# Nanobody substitutions against a DUF2750 domain-containing protein

The target is a DUF2750 domain-containing protein from Bacteroidota.

Target sequence: MSKLNFEKMGDNERYAFLIESAVKNREIWLLKATEGMYAMLEDDNGNQYIPVWPEMKAAADYANDGWEDYTTDRMGIGEYLEWMNELDEDKILVAAFPITGKPIIPINPKVIKEHISNEMNAD

Starting nanobody, numbered sequentially along the chain: QVQLVESGGGLVRTGGSLRLSCAASGSDAKFYFAKWYRQAPGLQREWIATIGRSGGTFYASSVEGRFTGSRENEETVYLYLNNLEPEDTAVYYCEVFNRRSFRFYWGQGTQVTVSS

This is the structural model for those sequences.
Amino acid sequence: MSKLNFEKMGDNERYAFLIESAVKNREIWLLKATEGMYAMLEDDNGNQYIPVWPEMKAAADYANDGWEDYTTDRMGIGEYLEWMNELDEDKILVAAFPITGKPIIPINPKVIKEHISNEMNAD
Amino acid sequence: QVQLVESGGGLVRTGGSLRLSCAASGSDAKFYFAKWYRQAPGLQREWIATIGRSGGTFYASSVEGRFTGSRENEETVYLYLNNLEPEDTAVYYCEVFNRRSFRFYWGQGTQVTVSS
């Protein structure tokens, strides 16, 4: 999918695409700084979000729009699900498939884990 | 300040075994997950294993069944290398994702050499 096609998707479509792609490709994409941090978004209330993308290109496109010190990082879906258990304990949220200029799609780690797991079991 | 040290590398014959250790120390050294990588001379760094904070383990197909990761506590993981082959010769690196700072730390690497 091209950058422009993703920008036309509504929030529900982007979220569904993220879940379906994660299961189909058995991977999820993050941004990681050369100096050793995952990208973290923060809202005005101080809530912290780890952004994730369905494809390397989508993550790279986001990095090119203000996160140029970050590169794409692949995580296998099993690794990601295990990590989501831990994030919930630490009150860190997920930003599902962010697009520059659009509002964050916030999701609880346990909820995205459940949705990915259900999609894996449906097929 | 967190310090990360890999150890346990060495010279071993084909079919042998080693235990690698990855230990974080310092203030607030606890980590979420640890990843093991290796790099042979002239090759790109290769991910080989991930050990989650709750003990879940994940492996690259090249080592699955032969290598076993485990977690002693929130600051230390091991990688057991079994049935070693000359192709496993590499510097082995540990990368941890620190829980407090939300930063990755790397060790200096530990050399594993497998002779015929």

All structures and binding outcomes here come from computation rather than experiment.

## F102K and F104L

This pair is likely a setback, with binding predicted to be weaker than for the starting design, our first incumbent. Both substitutions remove aromatic rings from the binder's CDR3. Neither design can be placed reliably on the target, so contacts cannot explain the difference.

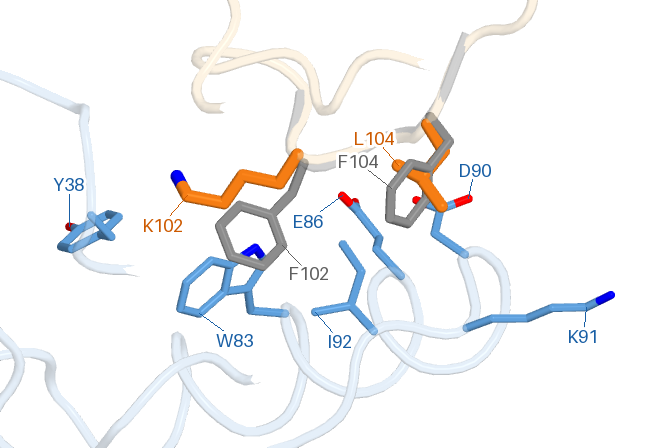
F102K and F104L near target Tyr38, Trp83 and Ile92, with the old binder overlaid on the new pose (old side chains gray, new ones orange, target residues blue). The close-ups each come from a single predicted structure, whose polar contacts are dashed; the text counts only contacts that most of the models share.

## G52T, F97Y and R103H

Together, these may well make the binder hold the target more tightly than the incumbent does, and the model now finds a credible pose. In CDR2, Thr52 rests against helical Glu82 of the target. In CDR3, Tyr97 lies against target Tyr38 and Trp83, a natural setting for an aromatic ring, while His103 meets target Met37. No one substitution can be credited, and all three carry forward in the new incumbent.

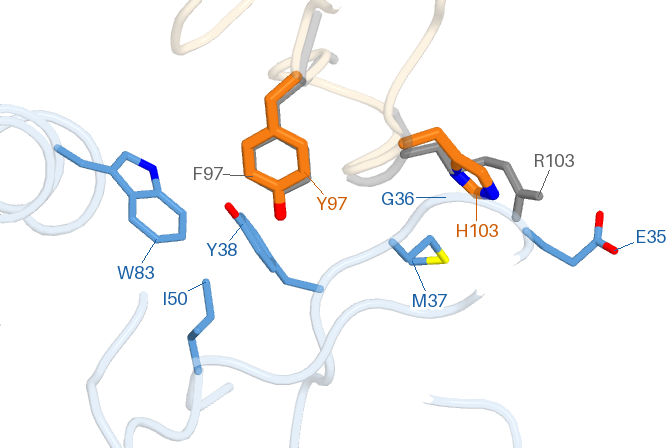
F97Y and R103H with target Met37, Tyr38 and Trp83.

## F33V, F58L and F104Q

This variant's affinity is estimated to be far below the incumbent's, and it has no reliable pose. Three binder rings disappear: Phe33 in CDR1 covered target Tyr38, Met75 and Trp83; Phe58 in CDR2 lay along helical Gly78, Glu79 and Glu82; and Phe104 touched Lys32, Gly36, Met37 and Tyr38. Smaller or more polar replacements probably cannot cover the same surface.

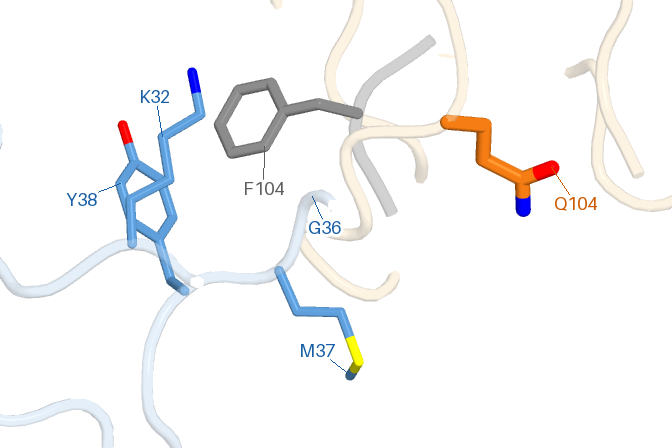
F104Q, overlaid on the earlier pose, beside target Lys32, Gly36, Met37 and Tyr38.

## Y32N, F33L and S101G

With these present, the binder's hold is predicted to loosen sharply, and the pose becomes uncertain. The binder's Tyr32 in CDR1 did two jobs, packing against target Trp83, Glu86, Leu87 and Asp90 and hydrogen-bonding to Asp90. Asparagine is probably too short for both, and leucine lacks Phe33's flat face. Binder Ser101 only grazed target Met37, making it a weaker suspect.

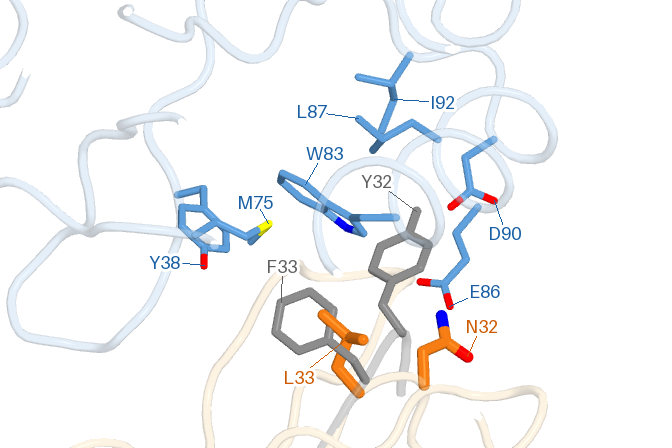
Y32N and F33L among target Tyr38, Met75, Trp83 and Asp90.

## T52S and H103R

As for this pair, predicted binding ends up about as before, and the incumbent stays. Ser52 still touches target Glu82, and Arg103 still touches target Met37. Elsewhere, binder Arg53 trades its salt bridge to Glu86 for a backbone hydrogen bond, and binder Arg99 loses its bridge to Glu89. Those charge pairs may be worth little, as is common where water competes for them.

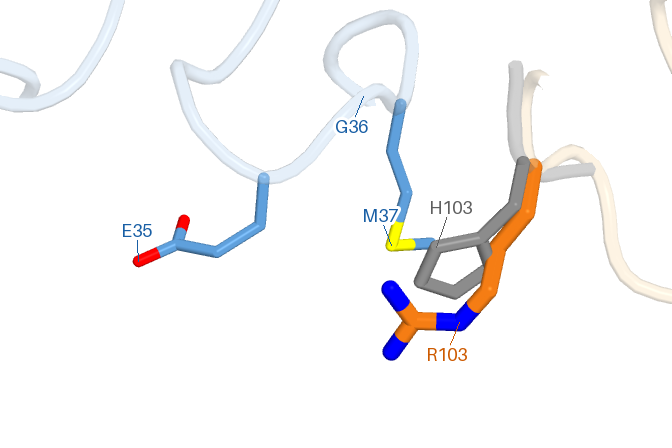
H103R beside target Glu35, Gly36 and Met37.

## Y97L and H103R

These are likely a wash for predicted binding, and neither is kept. Leu97 takes over the tyrosine's contacts with target Tyr38 and Trp83, suggesting that hydrophobic bulk suffices here, and Arg103 stays against Met37. Binder Phe102 gains target Ile50 and Trp83, while binder Arg53 and Arg99 shift as in the previous variant.

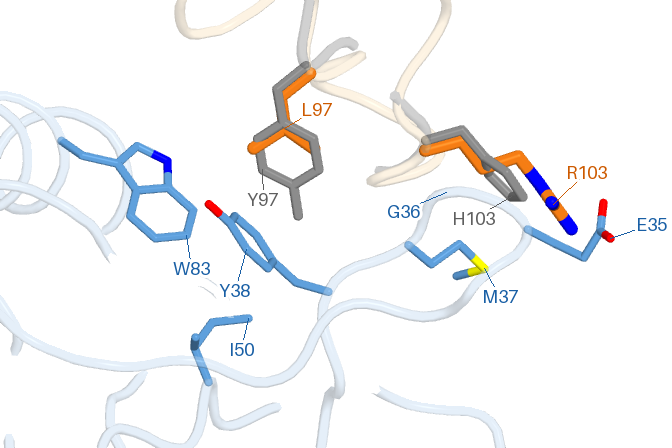
Y97L and H103R with target Met37, Tyr38, Ile50 and Trp83.

## F58Y, Y97D and F104Y

In the model, this variant may well bind far less tightly than the incumbent, and no dependable pose emerges. Asp97 puts a charge where the binder met target Tyr38 and Trp83, which is probably costly. The added hydroxyls could also interfere, at binder position 58 by the target's acidic helix or at 104 by its Gly36–Tyr38 loop.

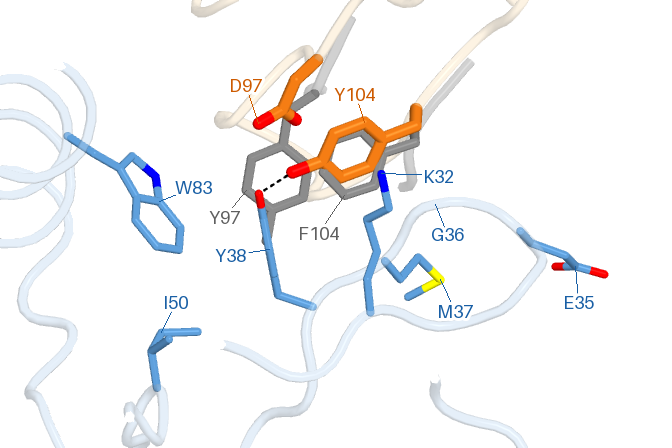
F104Y and Y97D near target Lys32, Met37, Tyr38 and Trp83.

## T52S and Y97L

The affinity of this variant is estimated to be close to that of the incumbent, which remains in place. Ser52 keeps target Glu82, and Leu97 keeps target Tyr38 and Trp83. Binder Phe102 picks up target Ile50 and Leu87, and the bridge from binder Arg53 to Glu86 goes again. Neither the methyl of Thr52 nor the ring of Tyr97 appears essential.

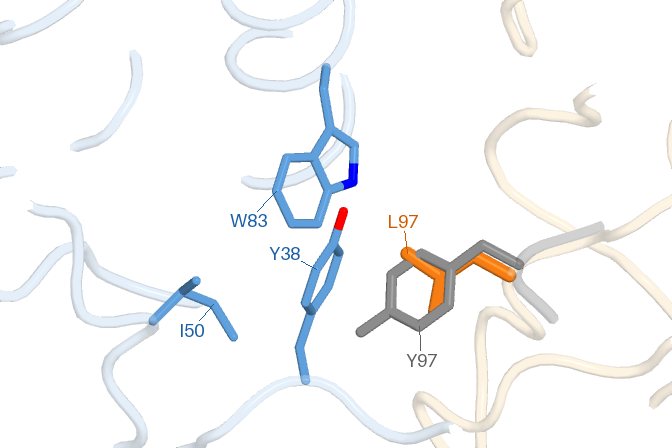
Y97L against target Tyr38, Ile50 and Trp83.

## F33L, R99E and F102Y

Given these substitutions, the hold is expected to weaken greatly, with no trustworthy pose. Arg99 in the binder's CDR3 formed salt bridges with target Glu89 and Asp90, so glutamate would turn attraction into repulsion. Tyr102 brings a hydroxyl toward the nonpolar target residues Met40 and Ile92, and the binder again loses Phe33. Any of these could contribute.

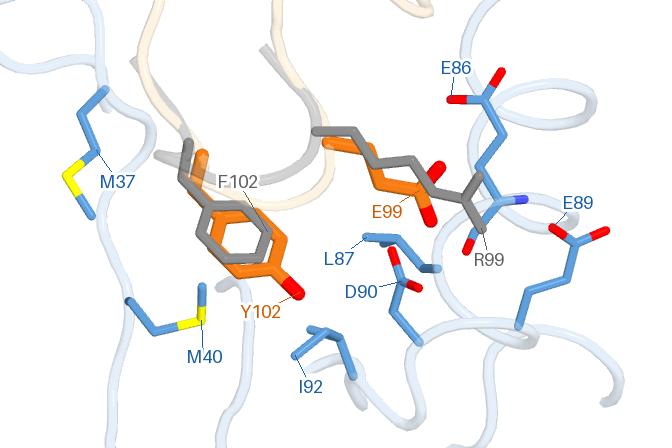
F102Y and R99E near target Met40, Glu89, Asp90 and Ile92.

## S101Y and H103L

Here the binder ends up with worse predicted binding and an uncertain pose. Binder His103 lay against target Met37, which Ser101 only brushed. Leucine ought to suit a methionine, so the contacts offer no clear explanation. Tyrosine may be too bulky at 101, or 103 may prefer a polar group.

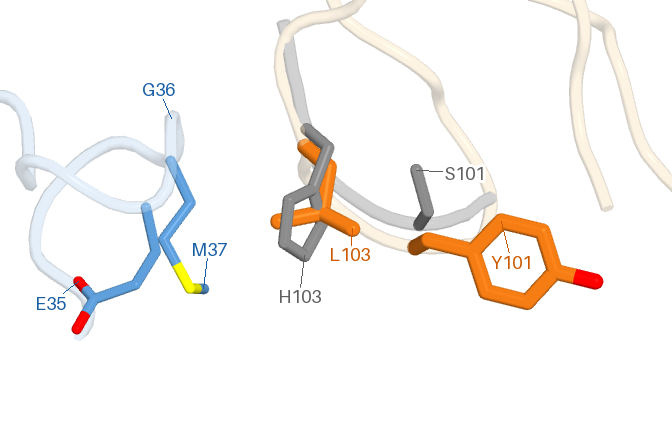
H103L and S101Y beside target Glu35, Gly36 and Met37.

## F33M and R99Y

This pair is likely a large setback for predicted binding, and it leaves the pose unresolved. Methionine is hydrophobic but flexible, perhaps a poor substitute for binder Phe33 against target Tyr38, Met75 and Trp83. Tyr99 cannot form the arginine's salt bridges with target Glu89 and Asp90.

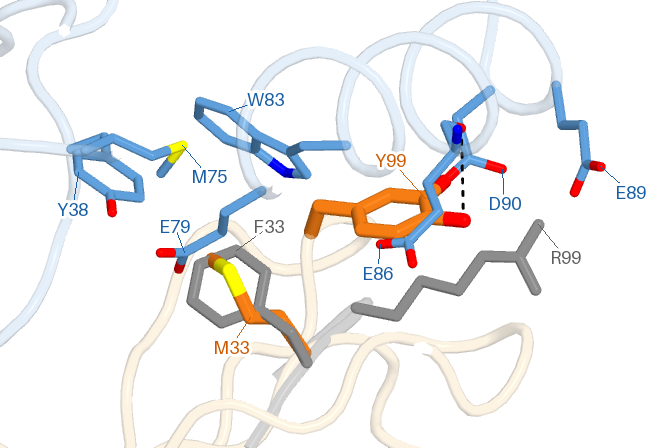
R99Y and F33M with target Tyr38, Trp83, Glu89 and Asp90.

## S101F and F104Y

The modelled variant may well bind much more weakly than the incumbent, and it cannot be positioned with confidence. Besides packing on the target loop, binder Phe104 made a backbone-to-backbone hydrogen bond with Gly36. Tyrosine could make that bond too, but its hydroxyl might displace the loop. Alternatively, a ring at binder position 101 may crowd target Met37.

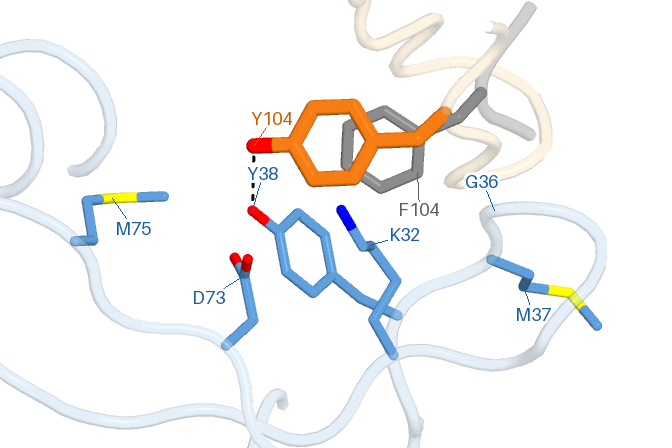
F104Y near target Lys32, Gly36, Tyr38 and Met75.

## Y32W, S54N and F104Y

Affinity is estimated to fall far short of the incumbent's, again without a settled pose. Trp32 is larger than the binder's tyrosine and lacks the hydroxyl suited to target Asp90. Asn54 may misalign the hydrogen bond that serine in CDR2 made to target Glu82. Tyr104 has now accompanied three large losses, though always with other changes.

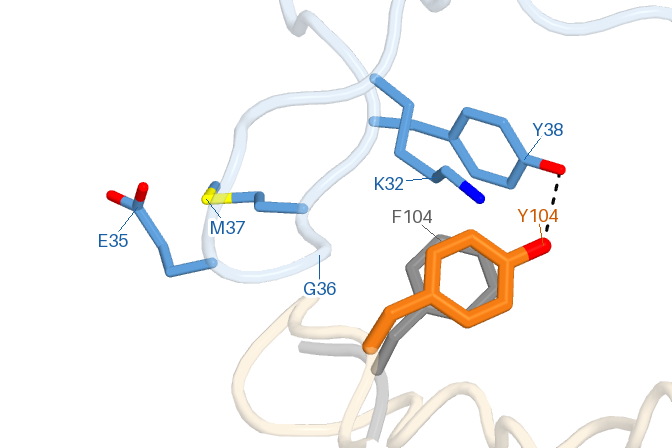
F104Y alongside target Lys32 and the Glu35–Tyr38 loop.

## H103M and F104Q

With both in place, the predicted hold loosens greatly and the pose is no longer reliable. Met103 could plausibly keep the histidine's contact with target Met37. Suspicion falls more on Gln104, which replaces the binder ring spanning target Lys32, Gly36, Met37 and Tyr38, though the effects are not separated.

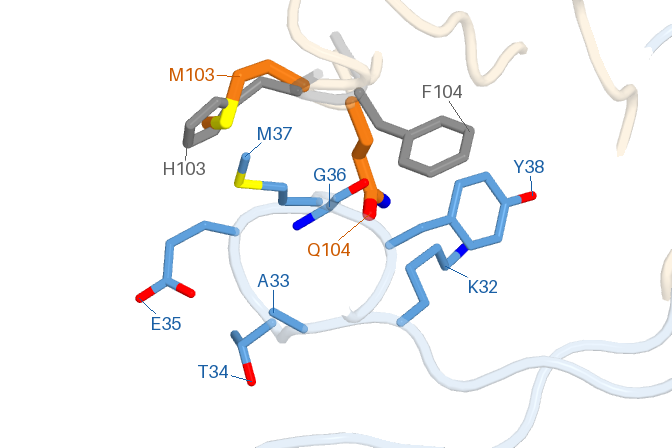
F104Q and H103M along target Lys32 to Tyr38.

## F33R and F104Q

As for this combination, the binder is predicted to fare far worse, with no convincing pose. Binder Phe33 and Phe104 both touched target Tyr38, so it loses two aromatic partners at once. Arg33 also brings a charge to the hydrophobic surface of target Met75 and Trp83, a probable mismatch.

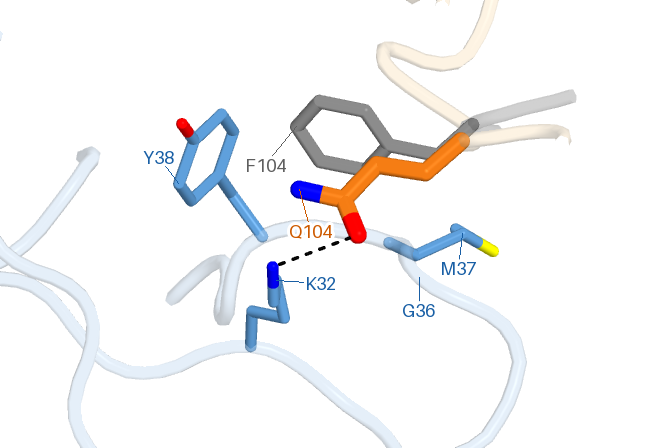
F104Q next to target Lys32, Gly36, Met37 and Tyr38.

## R53Y and H103R

This pair is likely a large improvement in predicted binding, and it becomes the incumbent. In CDR2, Tyr53 gives up the arginine's salt bridges to target Glu86 and Glu89 but still packs on Glu86, which binder Arg99 now touches too. Arg103 keeps target Met37 and adds a hydrogen bond to the Glu35 backbone.

Earlier variants carrying H103R made little difference, which points toward Tyr53, perhaps because its ring covers the helix well. However, the Glu35 bond is also new, and neither substitution is tested alone.

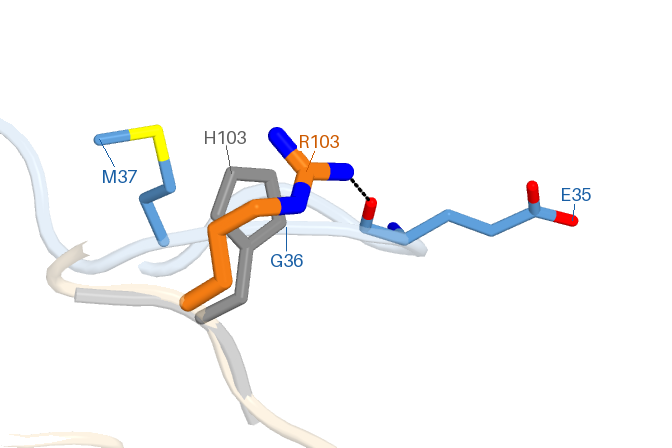
H103R with target Glu35, Gly36 and Met37.

## G56S and R103Q

This variant may well bind more tightly than the incumbent in the model, and it takes over. Binder Gly56 in CDR2 had no consistent target contact, whereas Ser56 packs against Glu82 and hydrogen-bonds to it, joining Ser54 around that carboxylate. Gln103 keeps target Met37 but loses the Glu35 bond. The added serine is a plausible source of the gain, though it is not isolated.

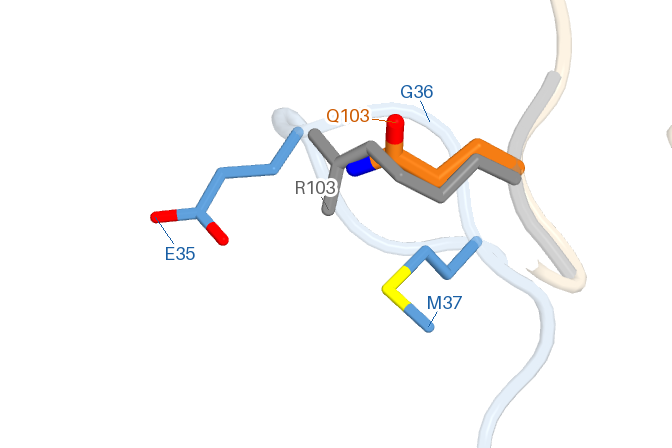
R103Q beside target Glu35, Gly36 and Met37.

## Y97K and F102R

The estimated affinity is far lower than the incumbent's, and the binder adopts a different pose. Tyr97 had packed on target Tyr38 and Trp83, and Phe102 on Met40 and Ile92. Now Lys97 sits near the like charge of target Lys24, and Arg102 finds no lasting partner. The original hydrophobic patch probably cannot accommodate these charges.

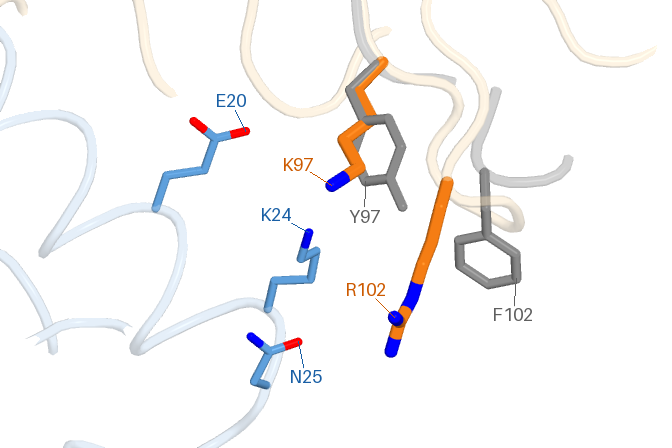
F102R and Y97K near target Glu20, Lys24 and Asn25, with the old binder overlaid on the new pose.

## Y32H, T50I and S56F

With these three, the hold is expected to slacken greatly, and the binder shifts to another site. The original hydrogen bonds from binder Tyr32 to Asp90, Thr50 in CDR2 to Glu79, and Ser56 to Glu82 are lost. Instead, His32 bonds to target Asp123, Ile50 skims Ala16, and Phe56 lies on Glu114, His115 and Asn118. Removing three hydroxyls that served target carboxylates probably undermines the original pose.

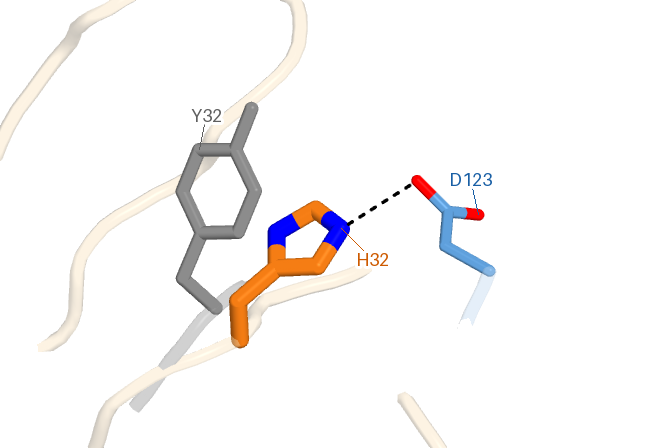
Y32H at target Asp123, with the old binder overlaid on the new pose.

## The best design

The best design carries G52T, R53Y, G56S, F97Y and R103Q relative to the start. It is predicted to bind far better, through a confidently modelled interface.

Final sequence: QVQLVESGGGLVRTGGSLRLSCAASGSDAKFYFAKWYRQAPGLQREWIATITYSGSTFYASSVEGRFTGSRENEETVYLYLNNLEPEDTAVYYCEVYNRRSFQFYWGQGTQVTVSS

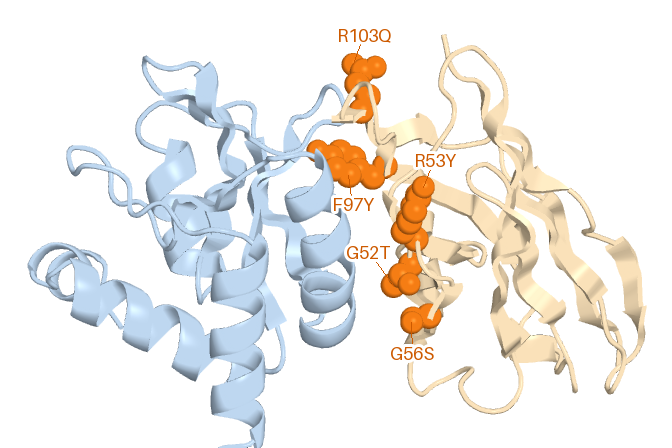
The final complex, with the target pale blue, the binder pale orange and the side chains that differ from the start as orange spheres.

## What this target wants from a binder

The predictions favor hydrophobic coverage of target Tyr38, Trp83 and their neighbors. Keep phenylalanine at binder positions 33, 102 and 104, with the backbone of 104 bonded to target Gly36. Position 97 accepts tyrosine or leucine.

Along the target's acidic helix, they favor hydroxyls and rings: binder Thr50 for Glu79, Ser54 and Ser56 for Glu82, Tyr32 for Asp90, Tyr53 against Glu86, and Phe58 over Gly78, Glu79 and Glu82. Binder position 52 takes threonine or serine. Salt bridges from binder Arg99 to target Glu89 and Asp90, and from binder Glu95 to target Lys32, complete the interface. Binder position 103 tolerates histidine, arginine or glutamine against Met37.

The predictions disfavor charges at binder positions 33, 97 and 102, replacing Tyr32, Phe33, Arg99 or Phe104, and large rings at 101. Because every variant combines substitutions, these preferences are inferences from shared outcomes.